Student: The starting design is a 75-residue minibinder against a Pseudomonas protein containing the C-terminal domain of the microcin J25-processing protein McjB.

Target: MNRDELMNLFDPMQEAELECDGFSRVVASVLIEKGLKPTLMAGTLTIRDRSVQPHFWVTFDGWTIDYQVRRWLGNEPWIPHGVFHQSDTEAVYAGTEVAAYVIPTGIRTLMLMSTKDLISQSQG

Starting binder: SRRKRKIEKQNAKFLKIYESIGNQYQKRIERAAEAGDKKLLIKLILEANIKIKKAYKQEHKEILEIMAAPDDDDN

Structure prediction before any mutation:
């Protein structure tokens, strides 16, 4: 998969009420289910004088997949978001591989639902 | 490594927990959907999500504990 394909797949998922750990588990599960080999990472993310620990992200085919950076570190233009090469950013990821596995599809579907969508469905 | 093995064992534990949550809710959600019972369906989905979030938060906590332990051989 190229960057545009990854973004098309995961950009819609950023509306889910998931933190970095839950989101990264879903990303890894989706890629594994497609027959791909992502790496799920856990550790520390540092950009300049800002850091977040613990942080979870996914790497795949040289891409970093991380839609949660800006929730923790801000919205400045030098803060990356989505699907990017780490080397094109100021982000420093330090961590270890966590063995990835496929969360069952029914569980992932529930994780991706927003509370707002569920309330709307109950009223309509 | 010791850290890597601990993480793999912990991942297997939490996969079983997610499967257990699915087993608790899958048929109840399916039956509520088939019956058109939107209130029950939403209630079951929200309850399941509370349990799923609790599970991955506990998983995250345990991963942090494993990473805080000494494991210099794999750096």
């Amino acid at each position: 998969m190229n960057r545009d394909e990854l973004m098309n797949l995961f950009d819609p998922m950023q509306e889910a009420e998931l933190e970095c750990d839950g989101f990264s588990r879903v990303v890894a599960s989706v890629l594994i289910e497609k027959g791909l080999k992502p790496t799920l990472m856990a550790g520390t993310l540092t950009i300049r004088d800002r850091s977040v620990q613990p942080h979870f992200w996914v790497t795949f085919d040289g891409w970093t997949i991380d839609y949660q950076v800006r929730r923790w570190l801000g919205n400045e233009p030098w803060i990356p978001h989505g699907v990017f090469h780490q080397s094109d950013t100021e982000a420093v990821y330090a961590g270890t591989e966590v063995a990835a596995y496929v969360i069952p599809t029914g569980i992932r579907t529930l994780m991706l639902m927003s509370t707002k969508d569920l309330i709307s469905q109950s009223q309509g | 490594s010791r850290r890597k093995r601990k993480i793999e064992k912990q991942n297997a534990k939490f996969l079983k927990i997610y499967e257990s949550i699915g087993n608790q809710y899958q048929k109840r959600i399916e039956r509520a959907a088939e019956a058109g019972d939107k209130k029950l369906l939403i209630k079951l989905i929200l309850e399941a999500n509370i349990k799923i979030k609790k599970a991955y938060k506990q998983e995250h906590k345990e991963i942090l504990e494993i990473m805080a332990a000494p494991d210099d051989d794999d750096n």

How does it sit?

Tutor: It uses two helices. The first lies along target V98, A99 and Y101. The second packs against the target's hydrophobic I107, L110, M111 and L118, then reaches the charged patch of E19, D21 and R25. All structures and outcomes here are computed predictions, untested by experiment.

Student: Binder G22, in the first helix, only grazes target I107. Is predicted binding better after G22→L, or not?

Tutor: Better, yes, by a lot, so this mutant becomes the running best. Leucine packs against target G106 and I107, and binder L15 gains contact with target P104. It probably fills space that glycine leaves empty, and may steady the helix.

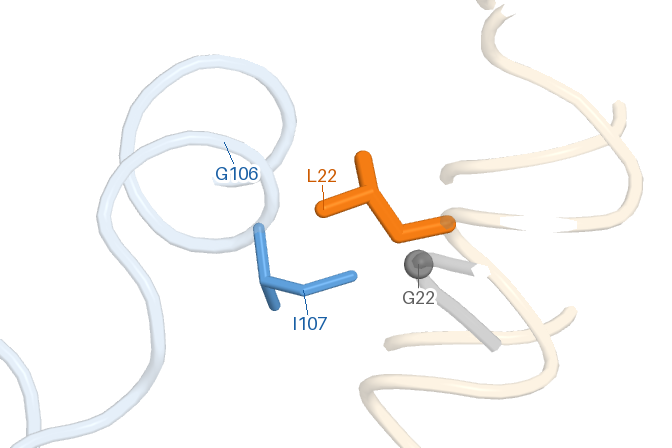
G22→L beside target G106 and I107, with the old residue gray, the new one orange and the target's residues blue. Each close-up shows one of several predicted models, with close polar atoms joined by dashes; the text goes by what most predictions agree on, which may be fewer bonds.

Student: That leucine's neighbor, binder Y18, rests on target Y101, I103 and I107. Would the mutant with Y18→W and L22→T be expected to bind less well than the running best?

Tutor: Yes, far less well, with no reliable placement on the target. Tryptophan may be too bulky, or threonine too small and polar, but their effects can't be separated.

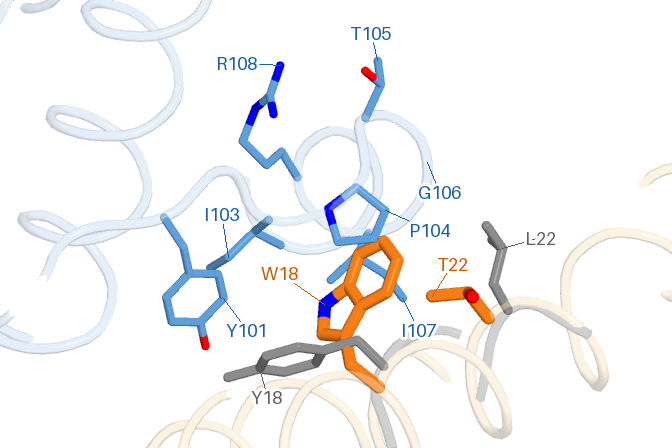
Y18→W and L22→T laid onto the earlier pose, near target Y101, I103, G106 and I107.

Student: Binder N11 hydrogen-bonds to the backbone of target A99, and binder E59 forms a salt bridge with target R25. Both contact target Y101. How would N11→V with E59→I change the interaction?

Tutor: It is predicted to weaken it greatly, and no convincing pose emerges. Neither new side chain can make those polar bonds, a plausible cause, though either edit could be responsible.

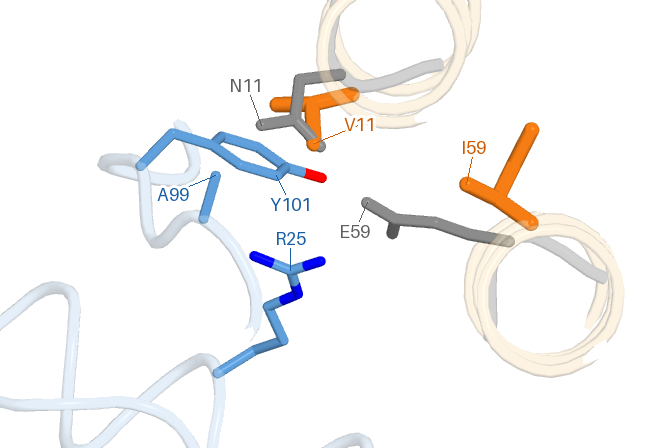
N11→V and E59→I laid onto the earlier pose, with target R25, A99 and Y101.

Student: Binder L22 sits against target G106 and I107. Can you tell me whether L22→F improves or worsens binding?

Tutor: Worsens it, in the prediction. Phenylalanine touches the same residues, so the contacts don't explain the drop. Perhaps a rigid ring fits this target helix less comfortably than leucine.

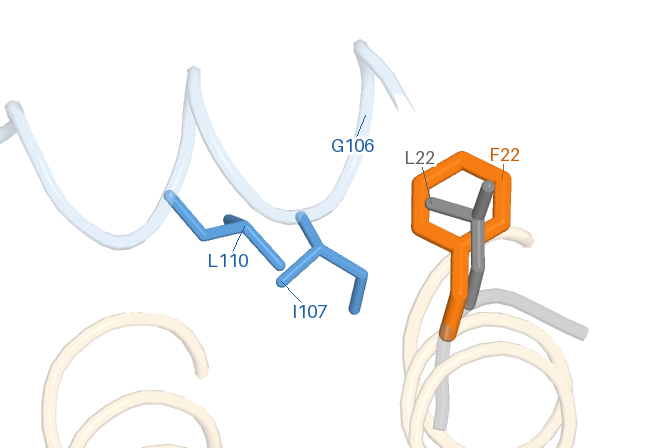
L22→F beside target G106, I107 and L110.

Student: Binder I7 brushes target A99, and binder K39, in the second helix, brushes target S122. Does the mutant with I7→R and K39→R bind less or more avidly than the running best?

Tutor: About equally avidly, as modelled, so neither edit is kept. R7 only skims target E97, V98 and A99, and R39 makes no lasting contact. Both positions seem peripheral.

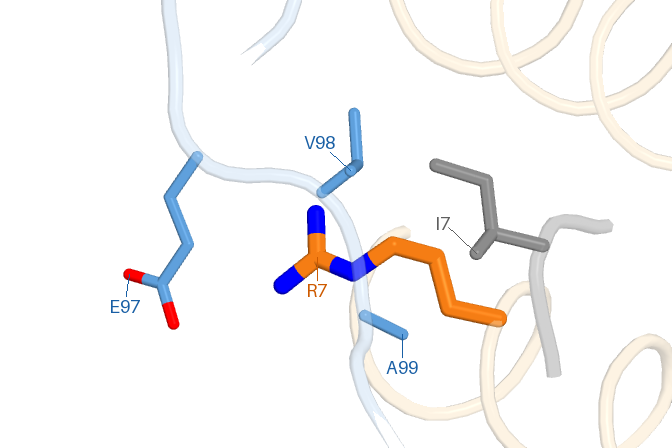
I7→R beside target E97, V98 and A99.

Student: Does K39→T, replacing that same lysine at the edge of target S122, sacrifice binding strength?

Tutor: No, predicted strength is preserved. Threonine has no steady partner, which suggests the lysine's glancing contact contributes little. The running best stays as it is.

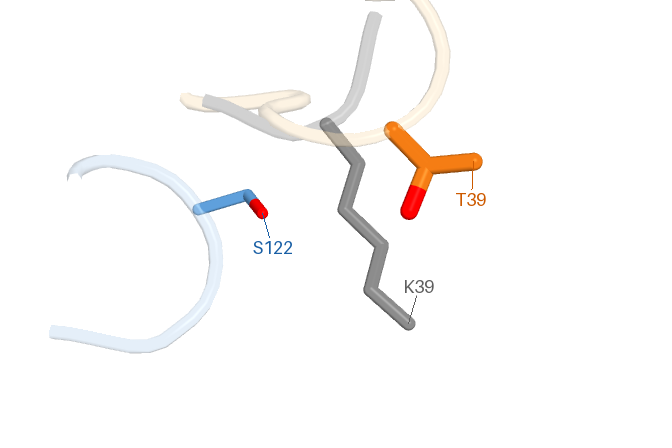
K39→T near target S122.

Student: Further along the second helix, binder L46 leans on target L118. Is binding better after L46→A, or not?

Tutor: Not better; it is predicted to be about unchanged, and L46 stays. Alanine loses the contact, while binder K38 picks up target S122. Either that compensates, or the leucine adds little.

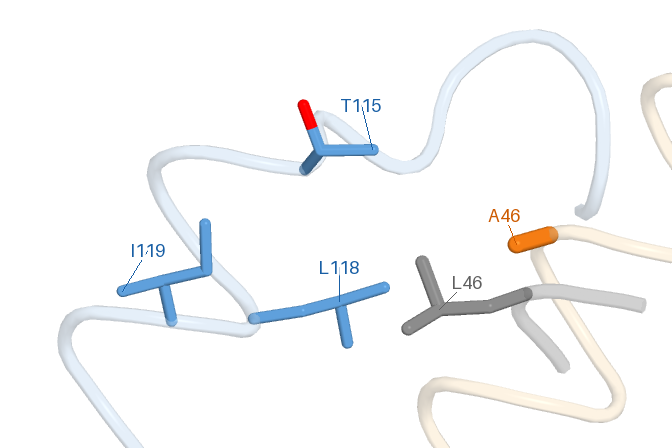
L46→A near target T115, L118 and I119.

Student: Next door, binder I45 nestles among target L110, M113 and L118. Would the I45→Y mutant bind less well than the running best?

Tutor: Yes, less well, by prediction. Tyrosine keeps those partners and binder K38 gains target S122, but binder L46 loses target L118 and binder Y56 loses target L18. The larger ring may nudge the helix out of place.

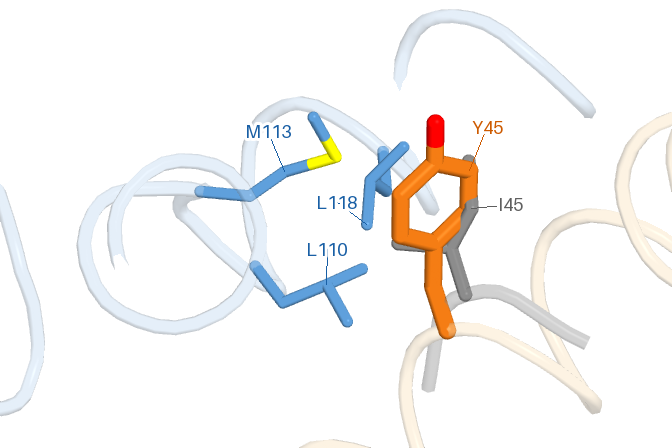
I45→Y among target L110, M113 and L118.

Student: How would L22→A, trimming the leucine that covers target G106 and I107, change the interaction?

Tutor: It would be expected to weaken it. Alanine reaches only I107, and binder L15 loses target P104. With glycine, alanine and phenylalanine all behind leucine, this spot seems to suit a medium-sized aliphatic side chain.

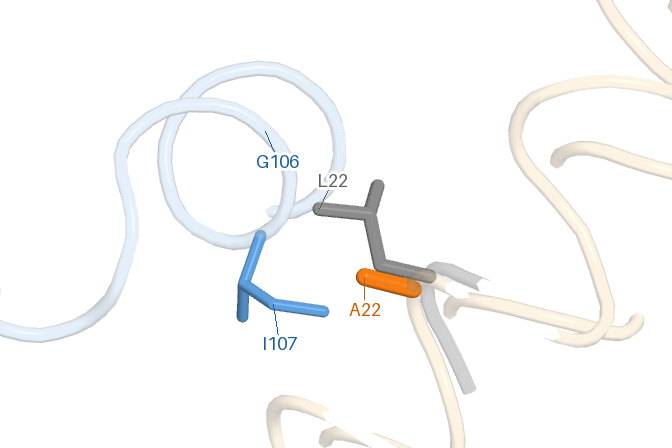
L22→A beside target G106 and I107.

Student: Binder K38, early in the second helix, has no steady target contact in the running best. Can you tell me whether K38→R improves or worsens binding?

Tutor: Improves it, as computed, and the edit joins L22 in the running best. Arginine lies against target Q121 and S122, perhaps helped by its broad guanidinium group. The gain comes although binder Y18, L46 and Y56 lose contact with target Y101, L118 and L18, respectively.

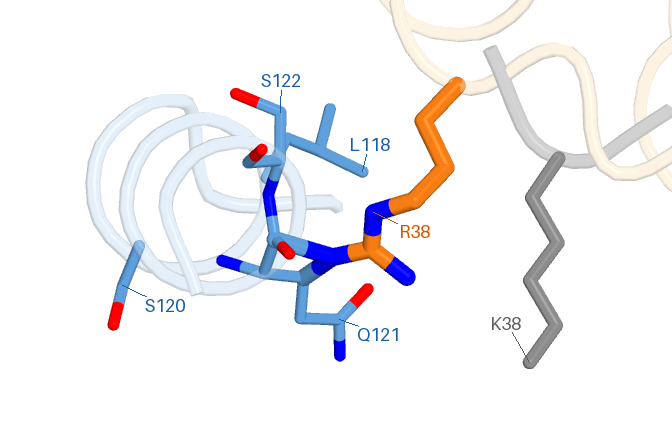
K38→R near target L118, S120, Q121 and S122.

Student: Binder Y56, in the second helix, presses against the target's D21, G22 and M111. Does the Y56→F mutant bind less or more avidly than the running best?

Tutor: Far less avidly, the prediction says, with no trustworthy pose. Only a hydroxyl is removed, so that group probably makes important polar contacts around target D21.

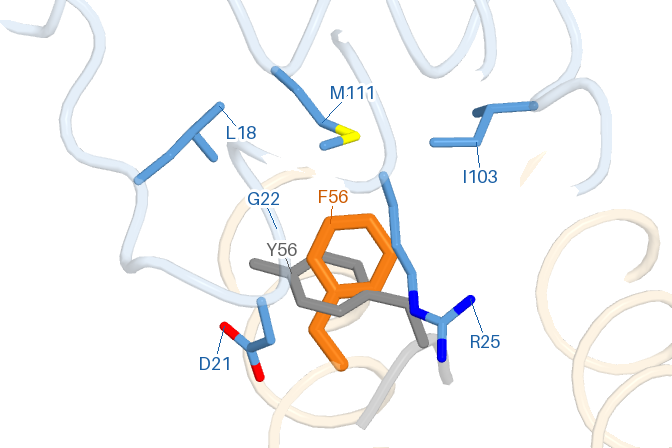
Y56→F near the target's L18, D21, G22, R25 and M111.

Student: One turn along, binder E59 pairs with target R25. Does E59→R sacrifice binding strength?

Tutor: Yes, much of the predicted strength is sacrificed, and the binder can't be placed with confidence. Swapping a salt bridge for two facing positive charges is the likely cause. The earlier mutant containing E59→I also fits a need for an acid here.

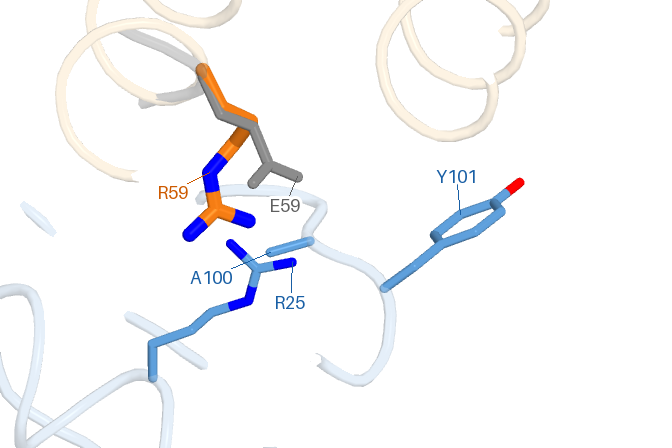
E59→R laid onto the earlier pose, with target R25, A100 and Y101.

Student: In the first helix, binder E8 hardly reaches target Y101. Is binding better after E8→A, or not?

Tutor: Not better; essentially unchanged in the model, so E8 stays. Alanine also just grazes Y101, and binder I63 gains target A100. The glutamate apparently does little at the interface.

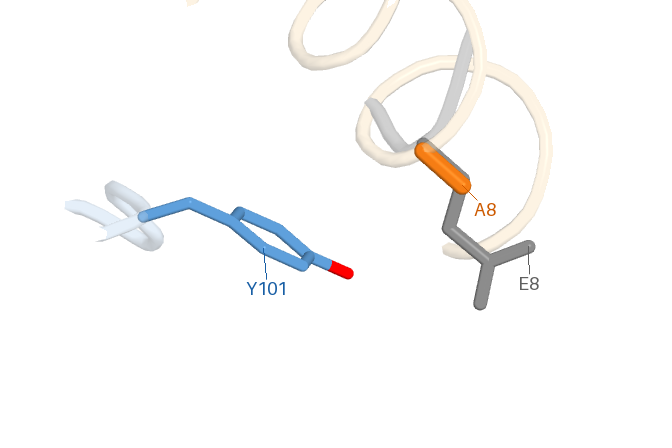
E8→A beside target Y101.

Student: Midway along the second helix, binder I52 tucks against target I107, L110 and M111. Would the I52→E mutant be predicted to bind less well than the running best?

Tutor: Yes, much less well, and no dependable pose is found. Burying a carboxylate among hydrophobic side chains probably strips away its water without supplying a partner.

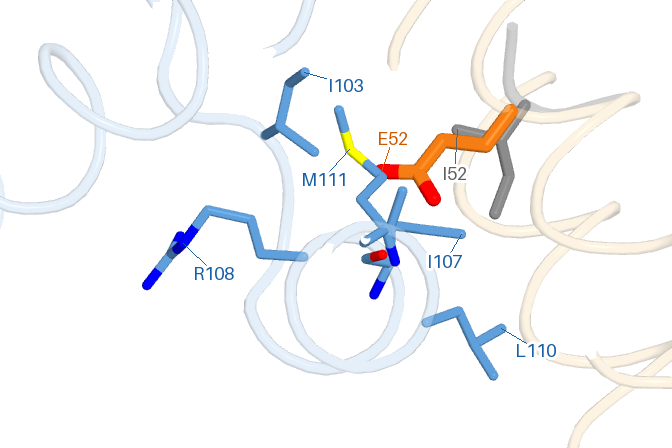
I52→E laid onto the earlier pose, near target I107, L110 and M111.

Student: Binder H60 touches target D21, R25 and F56, and hydrogen-bonds to R25. How would H60→E change the interaction?

Tutor: It would weaken it sharply, as modelled. Glutamate still meets D21 and F56, but loses the hydrogen bond and puts a negative charge beside D21. Those costs likely outweigh the packing gained by binder L15, Y18 and L46.

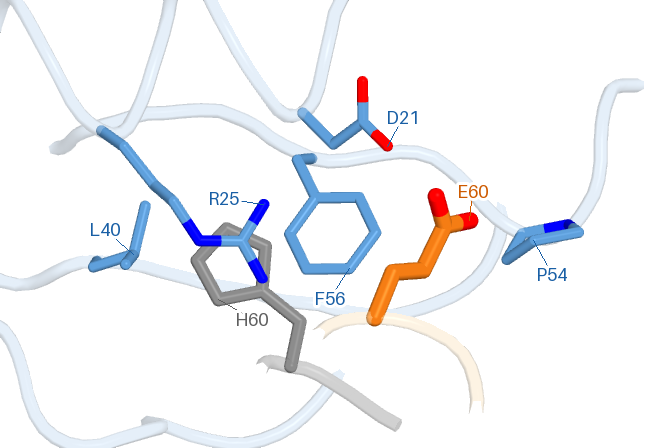
H60→E near target D21, R25 and F56.

Student: Late in the second helix, binder I63 rests on target V98. Can you tell me whether I63→V improves or worsens binding?

Tutor: Worsens it, and the predicted loss is large. Valine still touches V98, and binder L15, N49 and E59 even gain packing, so the contacts don't account for it. Isoleucine's extra reach may matter.

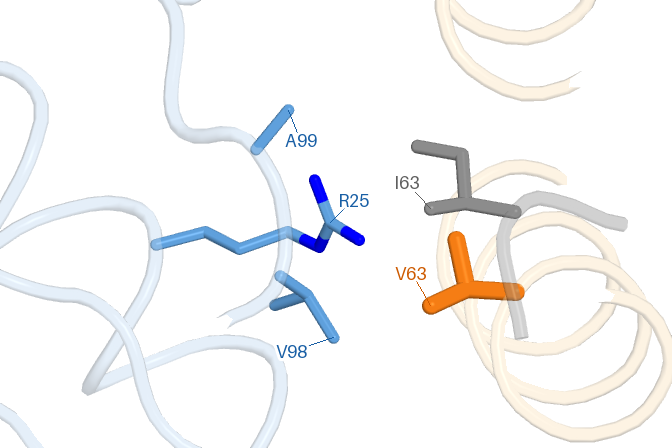
I63→V near target R25, V98 and A99.

Student: Binder N49 hydrogen-bonds to the backbone of target L110, while binder H60 still meets target D21, R25 and F56. Does the mutant with N49→V and H60→R bind less or more avidly than the running best?

Tutor: More avidly, by prediction, and both edits are kept. V49 packs against target L110, M113 and L118, while R60 touches target E19 and forms a salt bridge with D21. The pose shifts too: binder I7, N11 and L15 gain contacts, and binder Y18 and I21 lose some. Valine plausibly suits the hydrophobic patch and arginine the acidic one, but neither can be credited alone.

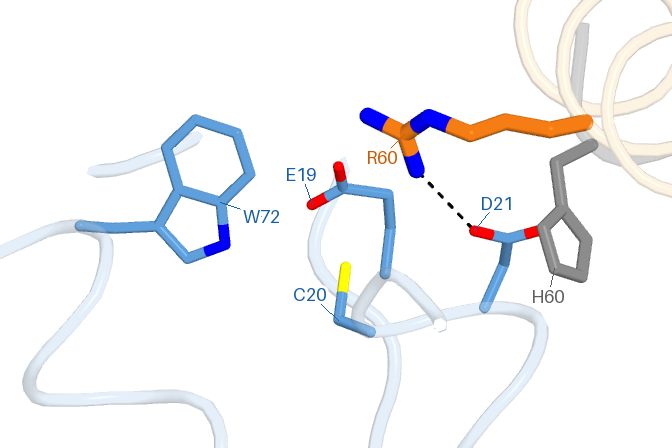
H60→R with the old binder laid onto the new pose, near target E19, C20, D21 and W72.

Student: Which design is best overall?

Tutor: That one, carrying G22→L, K38→R, N49→V and H60→R. It is predicted to bind far better than the start, with a confidently modelled interface.

Final binder: SRRKRKIEKQNAKFLKIYESILNQYQKRIERAAEAGDRKLLIKLILEAVIKIKKAYKQERKEILEIMAAPDDDDN

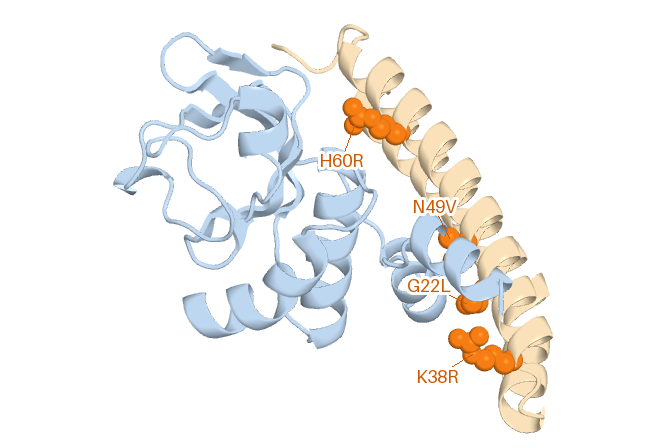
The final complex, with the target pale blue, the binder pale orange and the side chains that differ from the start as orange spheres.

Student: So what does this target want from a binder?

Tutor: Along the target's stretch from G106 to L118, the predictions favor well-sized aliphatic side chains: leucine at binder position 22 and isoleucine at 45 and 52. They also favor isoleucine over valine at binder position 63.

At the charged patch, they favor an acid at binder position 59, facing target R25, and tyrosine at 56, which in the final model hydrogen-bonds to target D21 and the backbone of target E19 and G22. Binder V49 and R60 are favored as a pair. Binder R38 helps too, though it isn't among the final pose's contacts.

Binder positions 7, 8, 39 and 46 tolerate the edits tried. The predictions argue against shrinking position 22, placing rings at 22 or 45, burying charge at 52, removing the hydroxyl at 56, or facing target D21 or R25 with a like charge.